Scientist: The target is a DUF3783 domain-containing protein from Thermococcaceae.

Target sequence: MGKILLIGFSREEYKELKQLLKHELVCVPEYCKDWTVGSIVERKNLEGRCDWHLRKFIIMHNLTNEEIKNVIKLVKPRFKDVIFATTTPTSLTWRLEDLLQELIREDEYFKRRRFAKGPFLDIKF

Starting nanobody, numbered sequentially along the chain: EVQLVESGGRLVRTGGSLRLSCAASGLTFGLDGQSWFRQAPGKEREVVADIHLGRGSAWHADFVKGRFTISRDNAKNTVYLQMNSLKPEDTAVYYCARHSLLEDVGLPHWGQGTQVTVSS

Predicted complex (target, then binder):
Amino acid sequence: MGKILLIGFSREEYKELKQLLKHELVCVPEYCKDWTVGSIVERKNLEGRCDWHLRKFIIMHNLTNEEIKNVIKLVKPRFKDVIFATTTPTSLTWRLEDLLQELIREDEYFKRRRFAKGPFLDIKF
Amino acid sequence: EVQLVESGGRLVRTGGSLRLSCAASGLTFGLDGQSWFRQAPGKEREVVADIHLGRGSAWHADFVKGRFTISRDNAKNTVYLQMNSLKPEDTAVYYCARHSLLEDVGLPHWGQGTQVTVSS
């Protein structure tokens, strides 16, 4: 069953996402930061706020490619600088905090490569 | 466009070893992961192993732990599956797939598969 993990969203933003998305949304509280991601996705009831991080994360678990595209299409126009990710068999074994740090690193790396331009490139696009 | 080409599948006897390769071409990102899947006749495709290309962290399904090892050579843009102590139950088409932790970068890509047959 597909789940969407949310980190970095206020209570009002979470309510907005619940109206926008049909999937099970999990507002991941700070006490989960040392849990494995697999443990978090298997837990049925988590309590607390998920606005404890400066960055916004939407981590999709067991969604189809079509569902993933739809979530991004619905959310991206409404929220800036959201990191969209899926779980993998490897990342499910990581501590949440380690996953979030890697996602930030990868997001920053990807953004720099997209906008980097060399002064000696004479190439038409 | 990323293209994935599996190779190395062949007939081997029970107890034998085999190394599969998955070479990727096109634009690649060090942030991606790659997985090996297999599909036996009449069965659903199942994940065998997964590796994060940037960190090198690996995962193996319980049914292959201790026998199969996924690895990478980022310089060659190639991921390997070392298969030891092969059993007839390992007979399947093995597929590699490229995926990203960051979904707004792209969708998973699949190779065409390579046949592994383990005889008694």
């Amino acid at each position: 069953m597909g789940k969407i993990l949310l980190i970095g969203f206020s209570r009002e933003e979470y309510k907005e996402l619940k109206q926008l998305l049909k999937h099970e949304l999990v507002c991941v509280p700070e006490y989960c930061k040392d849990w494995t991601v697999g443990s978090i996705v298997e837990r049925k009831n988590l309590e607390g706020r998920c606005d404890w991080h400066l960055r916004k994360f939407i981590i999709m678990h067991n969604l189809t490619n079509e569902e993933i595209k739809n979530v991004i299409k619905l959310v991206k126009p409404r929220f800036k600088d959201v990191i969209f990710a899926t779980t993998t068999p490897t990342s499910l074994t990581w501590r949440l905090e380690d996953l979030l740090q890697e996602l930030i690193r990868e997001d920053e790396y990807f953004k720099r490569r997209r906008f980097a331009k060399g002064p000696f490139l004479d190439i038409k696009f | 466009e990323v293209q994935l080409v599996e190779s190395g599948g062949r007939l081997v006897r029970t107890g034998g070893s085999l190394r599969l390769s998955c070479a990727a071409s096109g634009l690649t990102f060090g942030l991606d992961g790659q997985s090996w899947f297999r599909q036996a006749p009449g069965k659903e495709r199942e994940v065998v192993a997964d590796i994060h290309l940037g960190r090198g962290s690996a995962w193996h399904a319980d049914f292959v732990k201790g026998r199969f090892t996924i690895s990478r050579d980022n310089a060659k843009n190639t991921v390997y599956l070392q298969m030891n102590s092969l059993k007839p139950e390992d007979t399947a088409v093995y597929y590699c797939a490229r995926h990203s932790l960051l979904e707004d970068v792209g969708l998973p890509h699949w190779g065409q598969g390579t046949q592994v047959t383990v005889s008694s």

Colleague: All the structures and outcomes here are computed predictions, and none is a measurement.

Scientist: What does p.Val105Met do in the binder's CDR3?

Colleague: The score is about level, so the starting design remains the incumbent. Valine has no consistent partner here, whereas the longer methionine reaches target Phe110. Binder Leu107 loses touch with target Lys69, which may offset that gain.

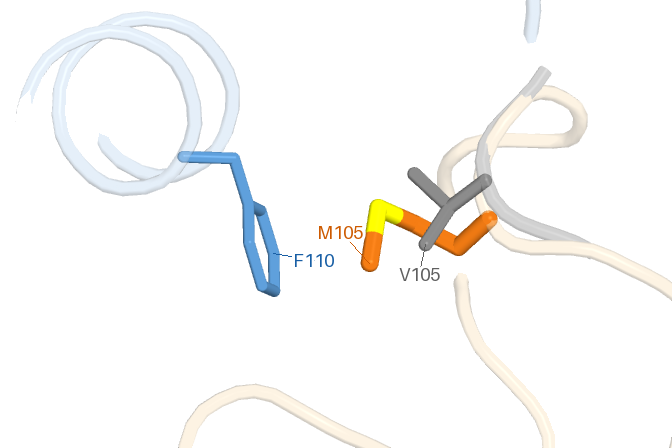
Replacement p.Val105Met, with the old side chain in gray, the new in orange and target Phe110 in blue. Dashes in these pictures mark polar contacts in a single prediction; the discussion ignores those that don't recur across predictions.

Scientist: And p.Asp32Asn, in CDR1?

Colleague: This variant is expected to be a stronger binder and becomes the incumbent. Aspartate has no stable contact, but asparagine hydrogen-bonds to target Glu102 and Glu106. A neutral hydrogen-bond donor probably suits those acids better than another negative charge. The pose shifts too: binder Arg55 gains a salt bridge to target Asp98, while binder Leu31 leaves target Glu106 and Tyr109.

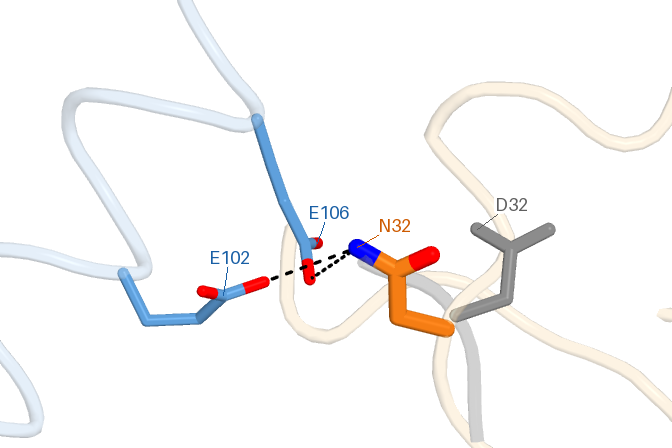
Replacement p.Asp32Asn with target Glu102 and Glu106, the old binder overlaid on the new pose.

Scientist: How about p.His99Ile with p.Glu103Tyr, both in CDR3?

Colleague: The modelled interface deteriorates. Isoleucine rests against target Thr88, which histidine only grazes. Tyrosine keeps the backbone bond to target Phe84 and reaches Ile72, but lacks glutamate's hydrogen bond to Thr86. The binder shifts, and its Asn32 loses target Glu102. Neither replacement can be blamed alone.

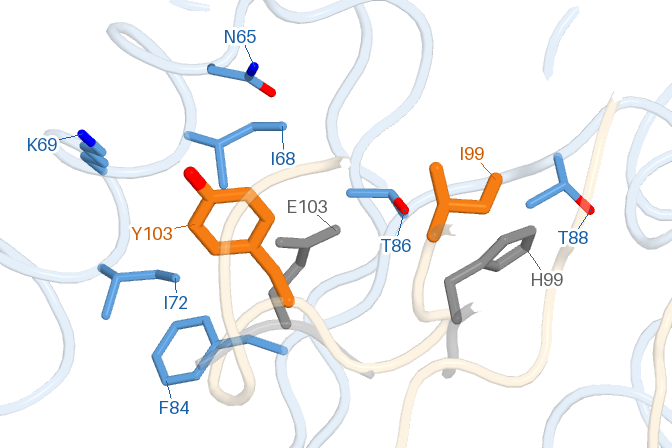
Replacements p.His99Ile and p.Glu103Tyr with target residues including Ile68, Ile72, Phe84, Thr86 and Thr88.

Scientist: What happens with p.His52Val, in CDR2?

Colleague: It is far inferior by the score. Histidine lies against target Trp94 and Glu102 and hydrogen-bonds to the latter. With valine, the binder cannot be placed reliably, so I can only infer that the flat, polar ring matters.

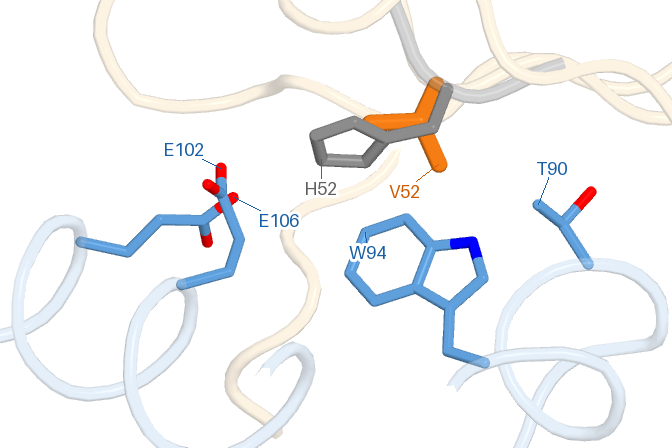
Replacement p.His52Val with target Thr90, Trp94, Glu102 and Glu106.

Scientist: And p.Asp50Tyr, in the same loop?

Colleague: That is expected to hurt badly. Aspartate hydrogen-bonds to target Thr90, while the tyrosine variant yields no trustworthy pose. A bulky ring may not fit where a short carboxylate does.

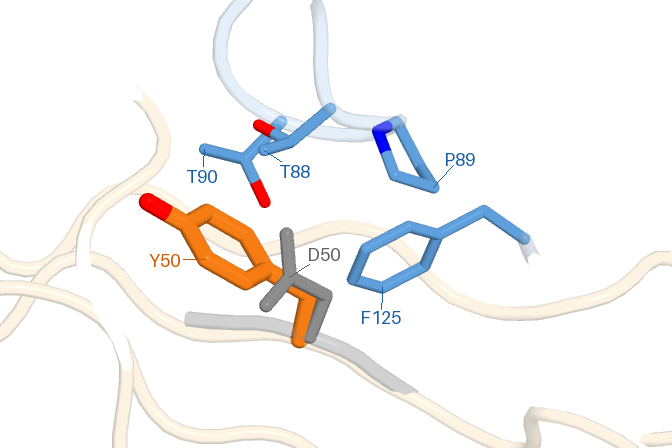
Replacement p.Asp50Tyr overlaid on the earlier pose, with target Thr88, Pro89, Thr90 and Phe125.

Scientist: What about p.Leu107Asn, in CDR3?

Colleague: It makes little difference to the score and is not kept. Neither the hydrophobic leucine nor the polar asparagine steadily engages the target in this pose.

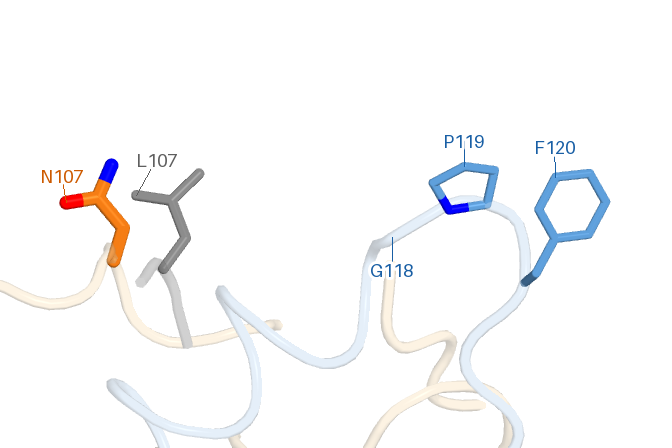
Replacement p.Leu107Asn with target Gly118, Pro119 and Phe120.

Scientist: How does p.Gly30Ser fare in CDR1?

Colleague: The variant is expected to be a weaker binder. Glycine brushes target Glu106, Tyr109 and Phe110, while serine settles against Tyr109. Those contacts don't explain the decline, though the loop may need glycine's flexibility.

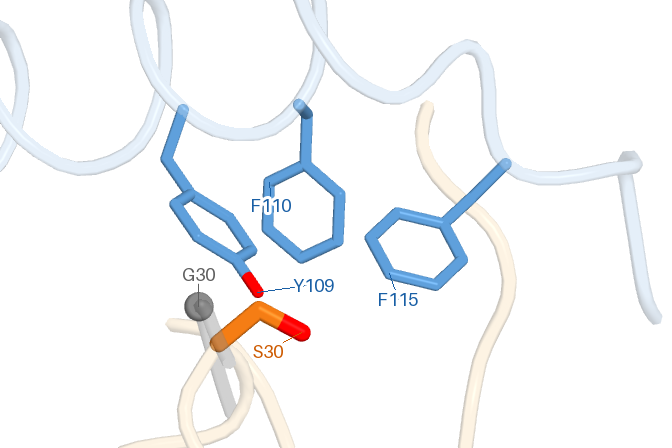
Replacement p.Gly30Ser with target Tyr109, Phe110 and Phe115.

Scientist: And p.Pro108Ile, in CDR3?

Colleague: It roughly ties with the incumbent, which stays. Neither residue holds a lasting contact with the target, and proline's rigidity appears dispensable.

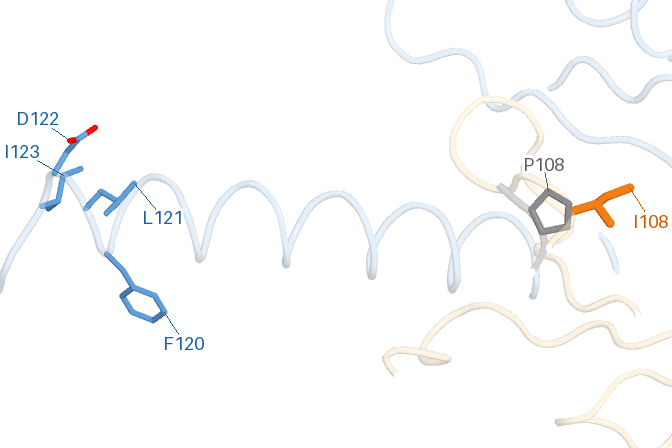
Replacement p.Pro108Ile with target Phe120, Leu121, Asp122 and Ile123.

Scientist: Suppose p.Gly30Asp in CDR1 comes with p.Val105Ser in CDR3?

Colleague: The pair is inferior by the score. Of glycine's light contacts, aspartate retains only target Glu106, a like charge. Binder Val105 leans on target Phe110 in the incumbent, and serine gives that up. As the pose moves, binder Asn32 and His52 both lose hydrogen bonds to target Glu102, though His52 gains one to Glu106. Repulsion or lost hydrophobic contact could each contribute.

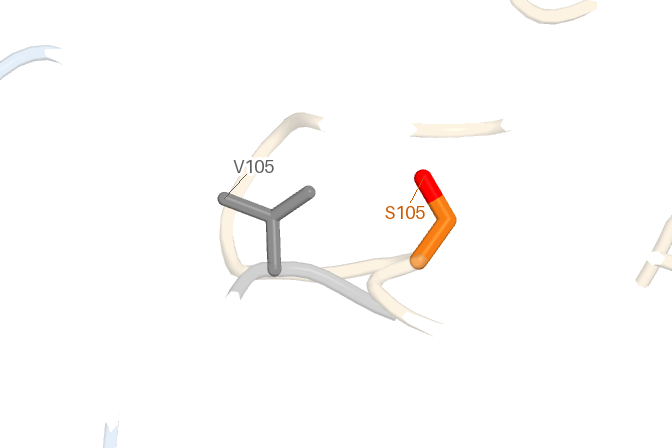
Replacement p.Val105Ser, the old binder overlaid on the new pose, with no target residue near enough to draw.

Scientist: What comes of p.Gly54Arg, in CDR2?

Colleague: The modelled interface improves greatly, and Arg54 joins Asn32 in the new incumbent. Glycine has no regular partner, whereas arginine forms a salt bridge with target Glu102 and lies along target Arg105. Binder Arg55 also comes against Glu102. These gains seem to outweigh Arg105's like charge and the loss of the hydrogen bonds from binder Asn32 and His52 to Glu102.

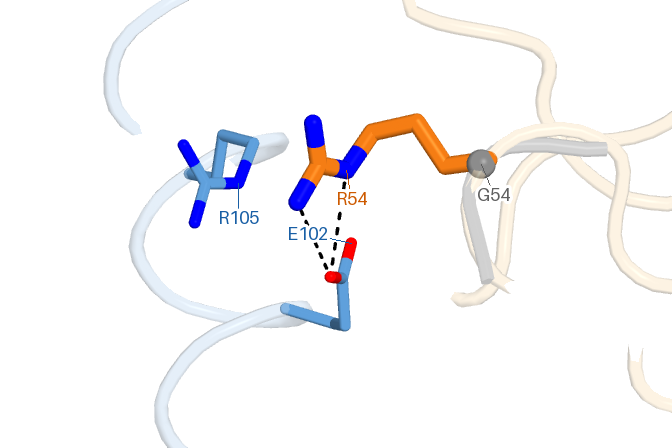
Replacement p.Gly54Arg with target Glu102 and Arg105.

Scientist: And p.His52Leu in CDR2 together with p.Leu107Phe in CDR3?

Colleague: This is expected to be a much weaker binder. In the incumbent, His52 sits against target Trp94 and Glu102, and Leu107 now meets target Gly118. The variant has no dependable placement. The earlier valine result points to losing histidine as the cause, although phenylalanine's share is unknown.

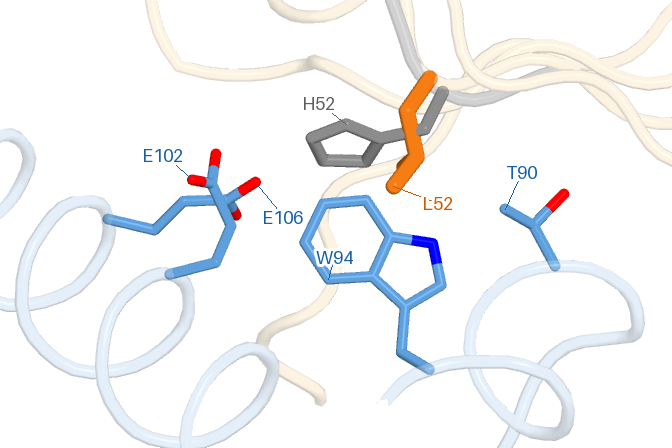
Replacement p.His52Leu with target Thr90, Trp94, Glu102 and Glu106.

Scientist: What does p.Leu102Ile do in CDR3?

Colleague: The score hardly moves, so leucine stays. Both isomers contact target Leu103, Glu106 and Asp107. Isoleucine trades target Phe110 for Ile83 and adds a backbone hydrogen bond to Glu106, while binder Asn32 loses its own bond there. It looks like an even exchange.

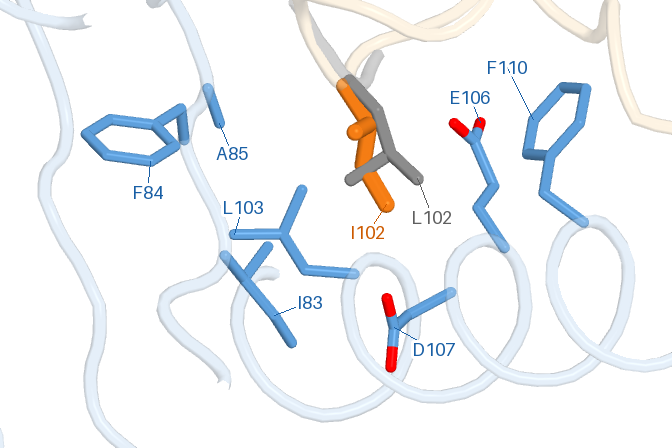
Replacement p.Leu102Ile with target residues including Ile83, Leu103, Glu106, Asp107 and Phe110.

Scientist: How about p.Asn32Ile, in CDR1?

Colleague: It is expected to hurt. Isoleucine touches target Glu106 but cannot supply asparagine's hydrogen bond, and a new contact between binder His99 and target Phe125 doesn't rescue it. Since aspartate also does worse, this site seems to prefer a polar but uncharged side chain.

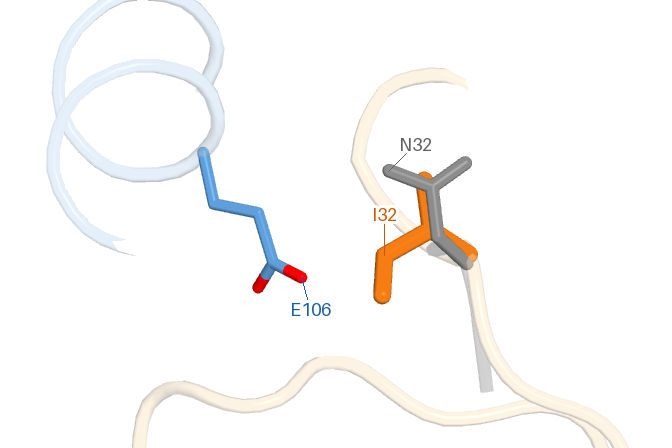
Replacement p.Asn32Ile with target Glu106.

Scientist: And p.Arg55Thr, in CDR2?

Colleague: Here the modelled interface deteriorates. Arginine stretches across target Trp94, Asp98 and Glu102, forming a salt bridge with Asp98, while threonine merely skims Trp94. Binder His52 and Leu101 pick up interactions with Glu102, apparently too little to replace arginine's reach and charge.

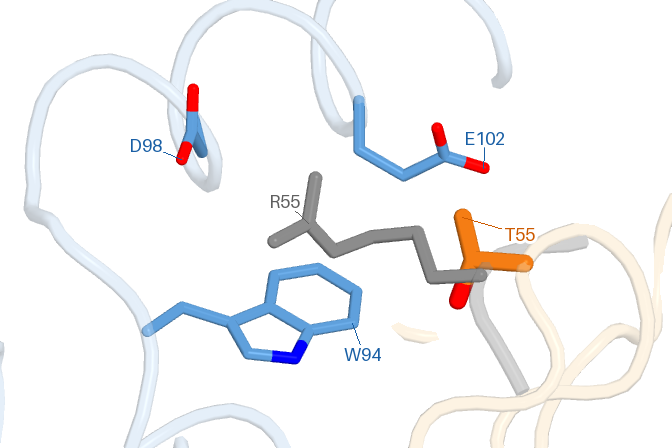
Replacement p.Arg55Thr with target Trp94, Asp98 and Glu102.

Scientist: What about p.Phe29Glu in CDR1 with p.Glu103Ala in CDR3?

Colleague: The variant is superior by the score, and both replacements enter the incumbent. Glu29, like phenylalanine, lies against target Tyr109, but hydrogen-bonds through its side chain instead of its backbone. Ala103 keeps the backbone bond to target Phe84 and contact with Phe84 and Ala85, giving up Ile68 and Thr86. The pose shifts, and binder Leu102 parts from target Leu103. The contacts don't reveal which replacement helps.

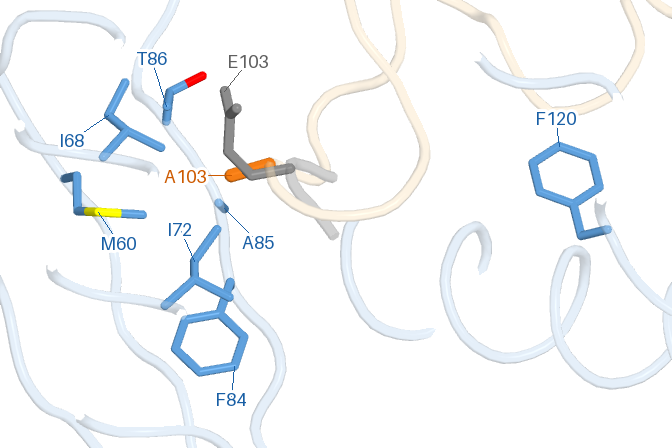
Replacement p.Glu103Ala with target residues including Ile68, Phe84, Ala85 and Thr86.

Scientist: How does p.Ser100Ala fare in CDR3?

Colleague: It is expected to be about neutral and is not carried forward. Serine hydrogen-bonds to target Glu106 and rests on Phe110, whereas alanine, lacking the hydroxyl, only grazes them. Binder Asn32 also loses its bond to Glu106. Binder Leu102 leaves Phe110 but gains a backbone bond to Glu106, which may compensate.

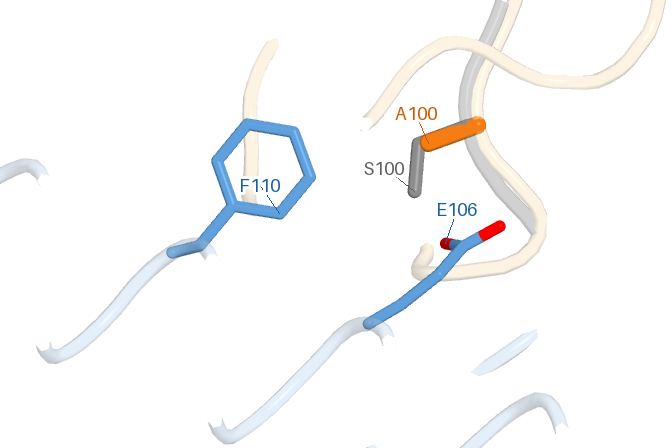
Replacement p.Ser100Ala with target Glu106 and Phe110.

Scientist: And p.Arg55Ser in CDR2 with p.Ala103Val in CDR3?

Colleague: Together they are expected to give a weaker binder. Valine keeps alanine's contacts and adds target Ile68, Thr86 and Leu121. Serine loses the salt bridge to target Asp98 and scarcely reaches Trp94. That echoes threonine at 55, so losing arginine is the likely cost, though valine's effect isn't isolated.

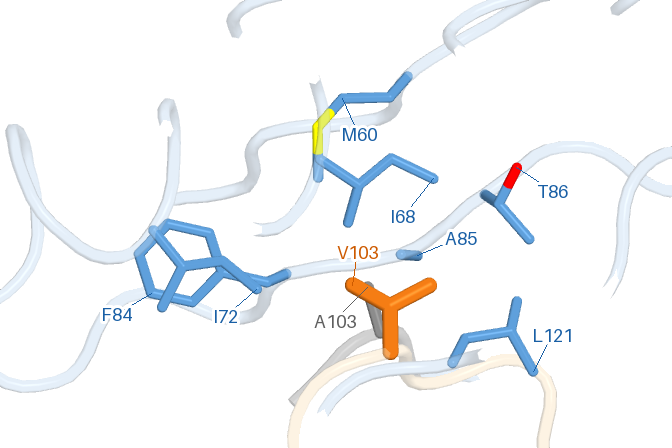
Replacement p.Ala103Val with target residues including Ile68, Phe84, Ala85, Thr86 and Leu121.

Scientist: Which design is best overall?

Colleague: The one carrying p.Phe29Glu, p.Asp32Asn, p.Gly54Arg and p.Glu103Ala. It is far superior to the start by the score, and its interface is confidently predicted.

Its sequence: EVQLVESGGRLVRTGGSLRLSCAASGLTEGLNGQSWFRQAPGKEREVVADIHLRRGSAWHADFVKGRFTISRDNAKNTVYLQMNSLKPEDTAVYYCARHSLLADVGLPHWGQGTQVTVSS

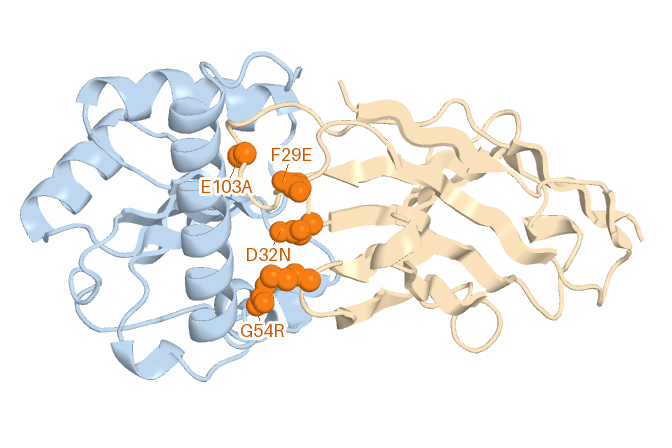
The whole final complex, with the target pale blue, the binder pale orange and side chains that differ from the start as orange spheres.

Scientist: So what does this target want from a binder?

Colleague: The predictions favor positive charges and hydrogen-bond donors facing the target's acidic helix at Asp98, Glu102 and Glu106. That means arginines at binder positions 54 and 55 and a neutral amide at 32. They also favor keeping binder His52 against target Trp94, binder Asp50 bonded to target Thr90, and glycine at 30.

In CDR3, binder Leu101 and Ala103 pair through their backbones with the target strand at Thr86 and Phe84. Hydrophobic binder Leu102 and Val105 cover target Phe110, and binder Asp104 forms a salt bridge with target Lys76. Leu101 and Asp104 are never varied, and the binder's Glu29 and Ala103 are supported only as a pair.

The predictions disfavor aliphatic residues at binder position 52, a bulky ring at 50, short side chains at 55, and an acid or a hydrophobe at 32. The single replacements at 100, 102, 105, 107 and 108 change little, so a contact gained or lost does not by itself mean a better or worse design.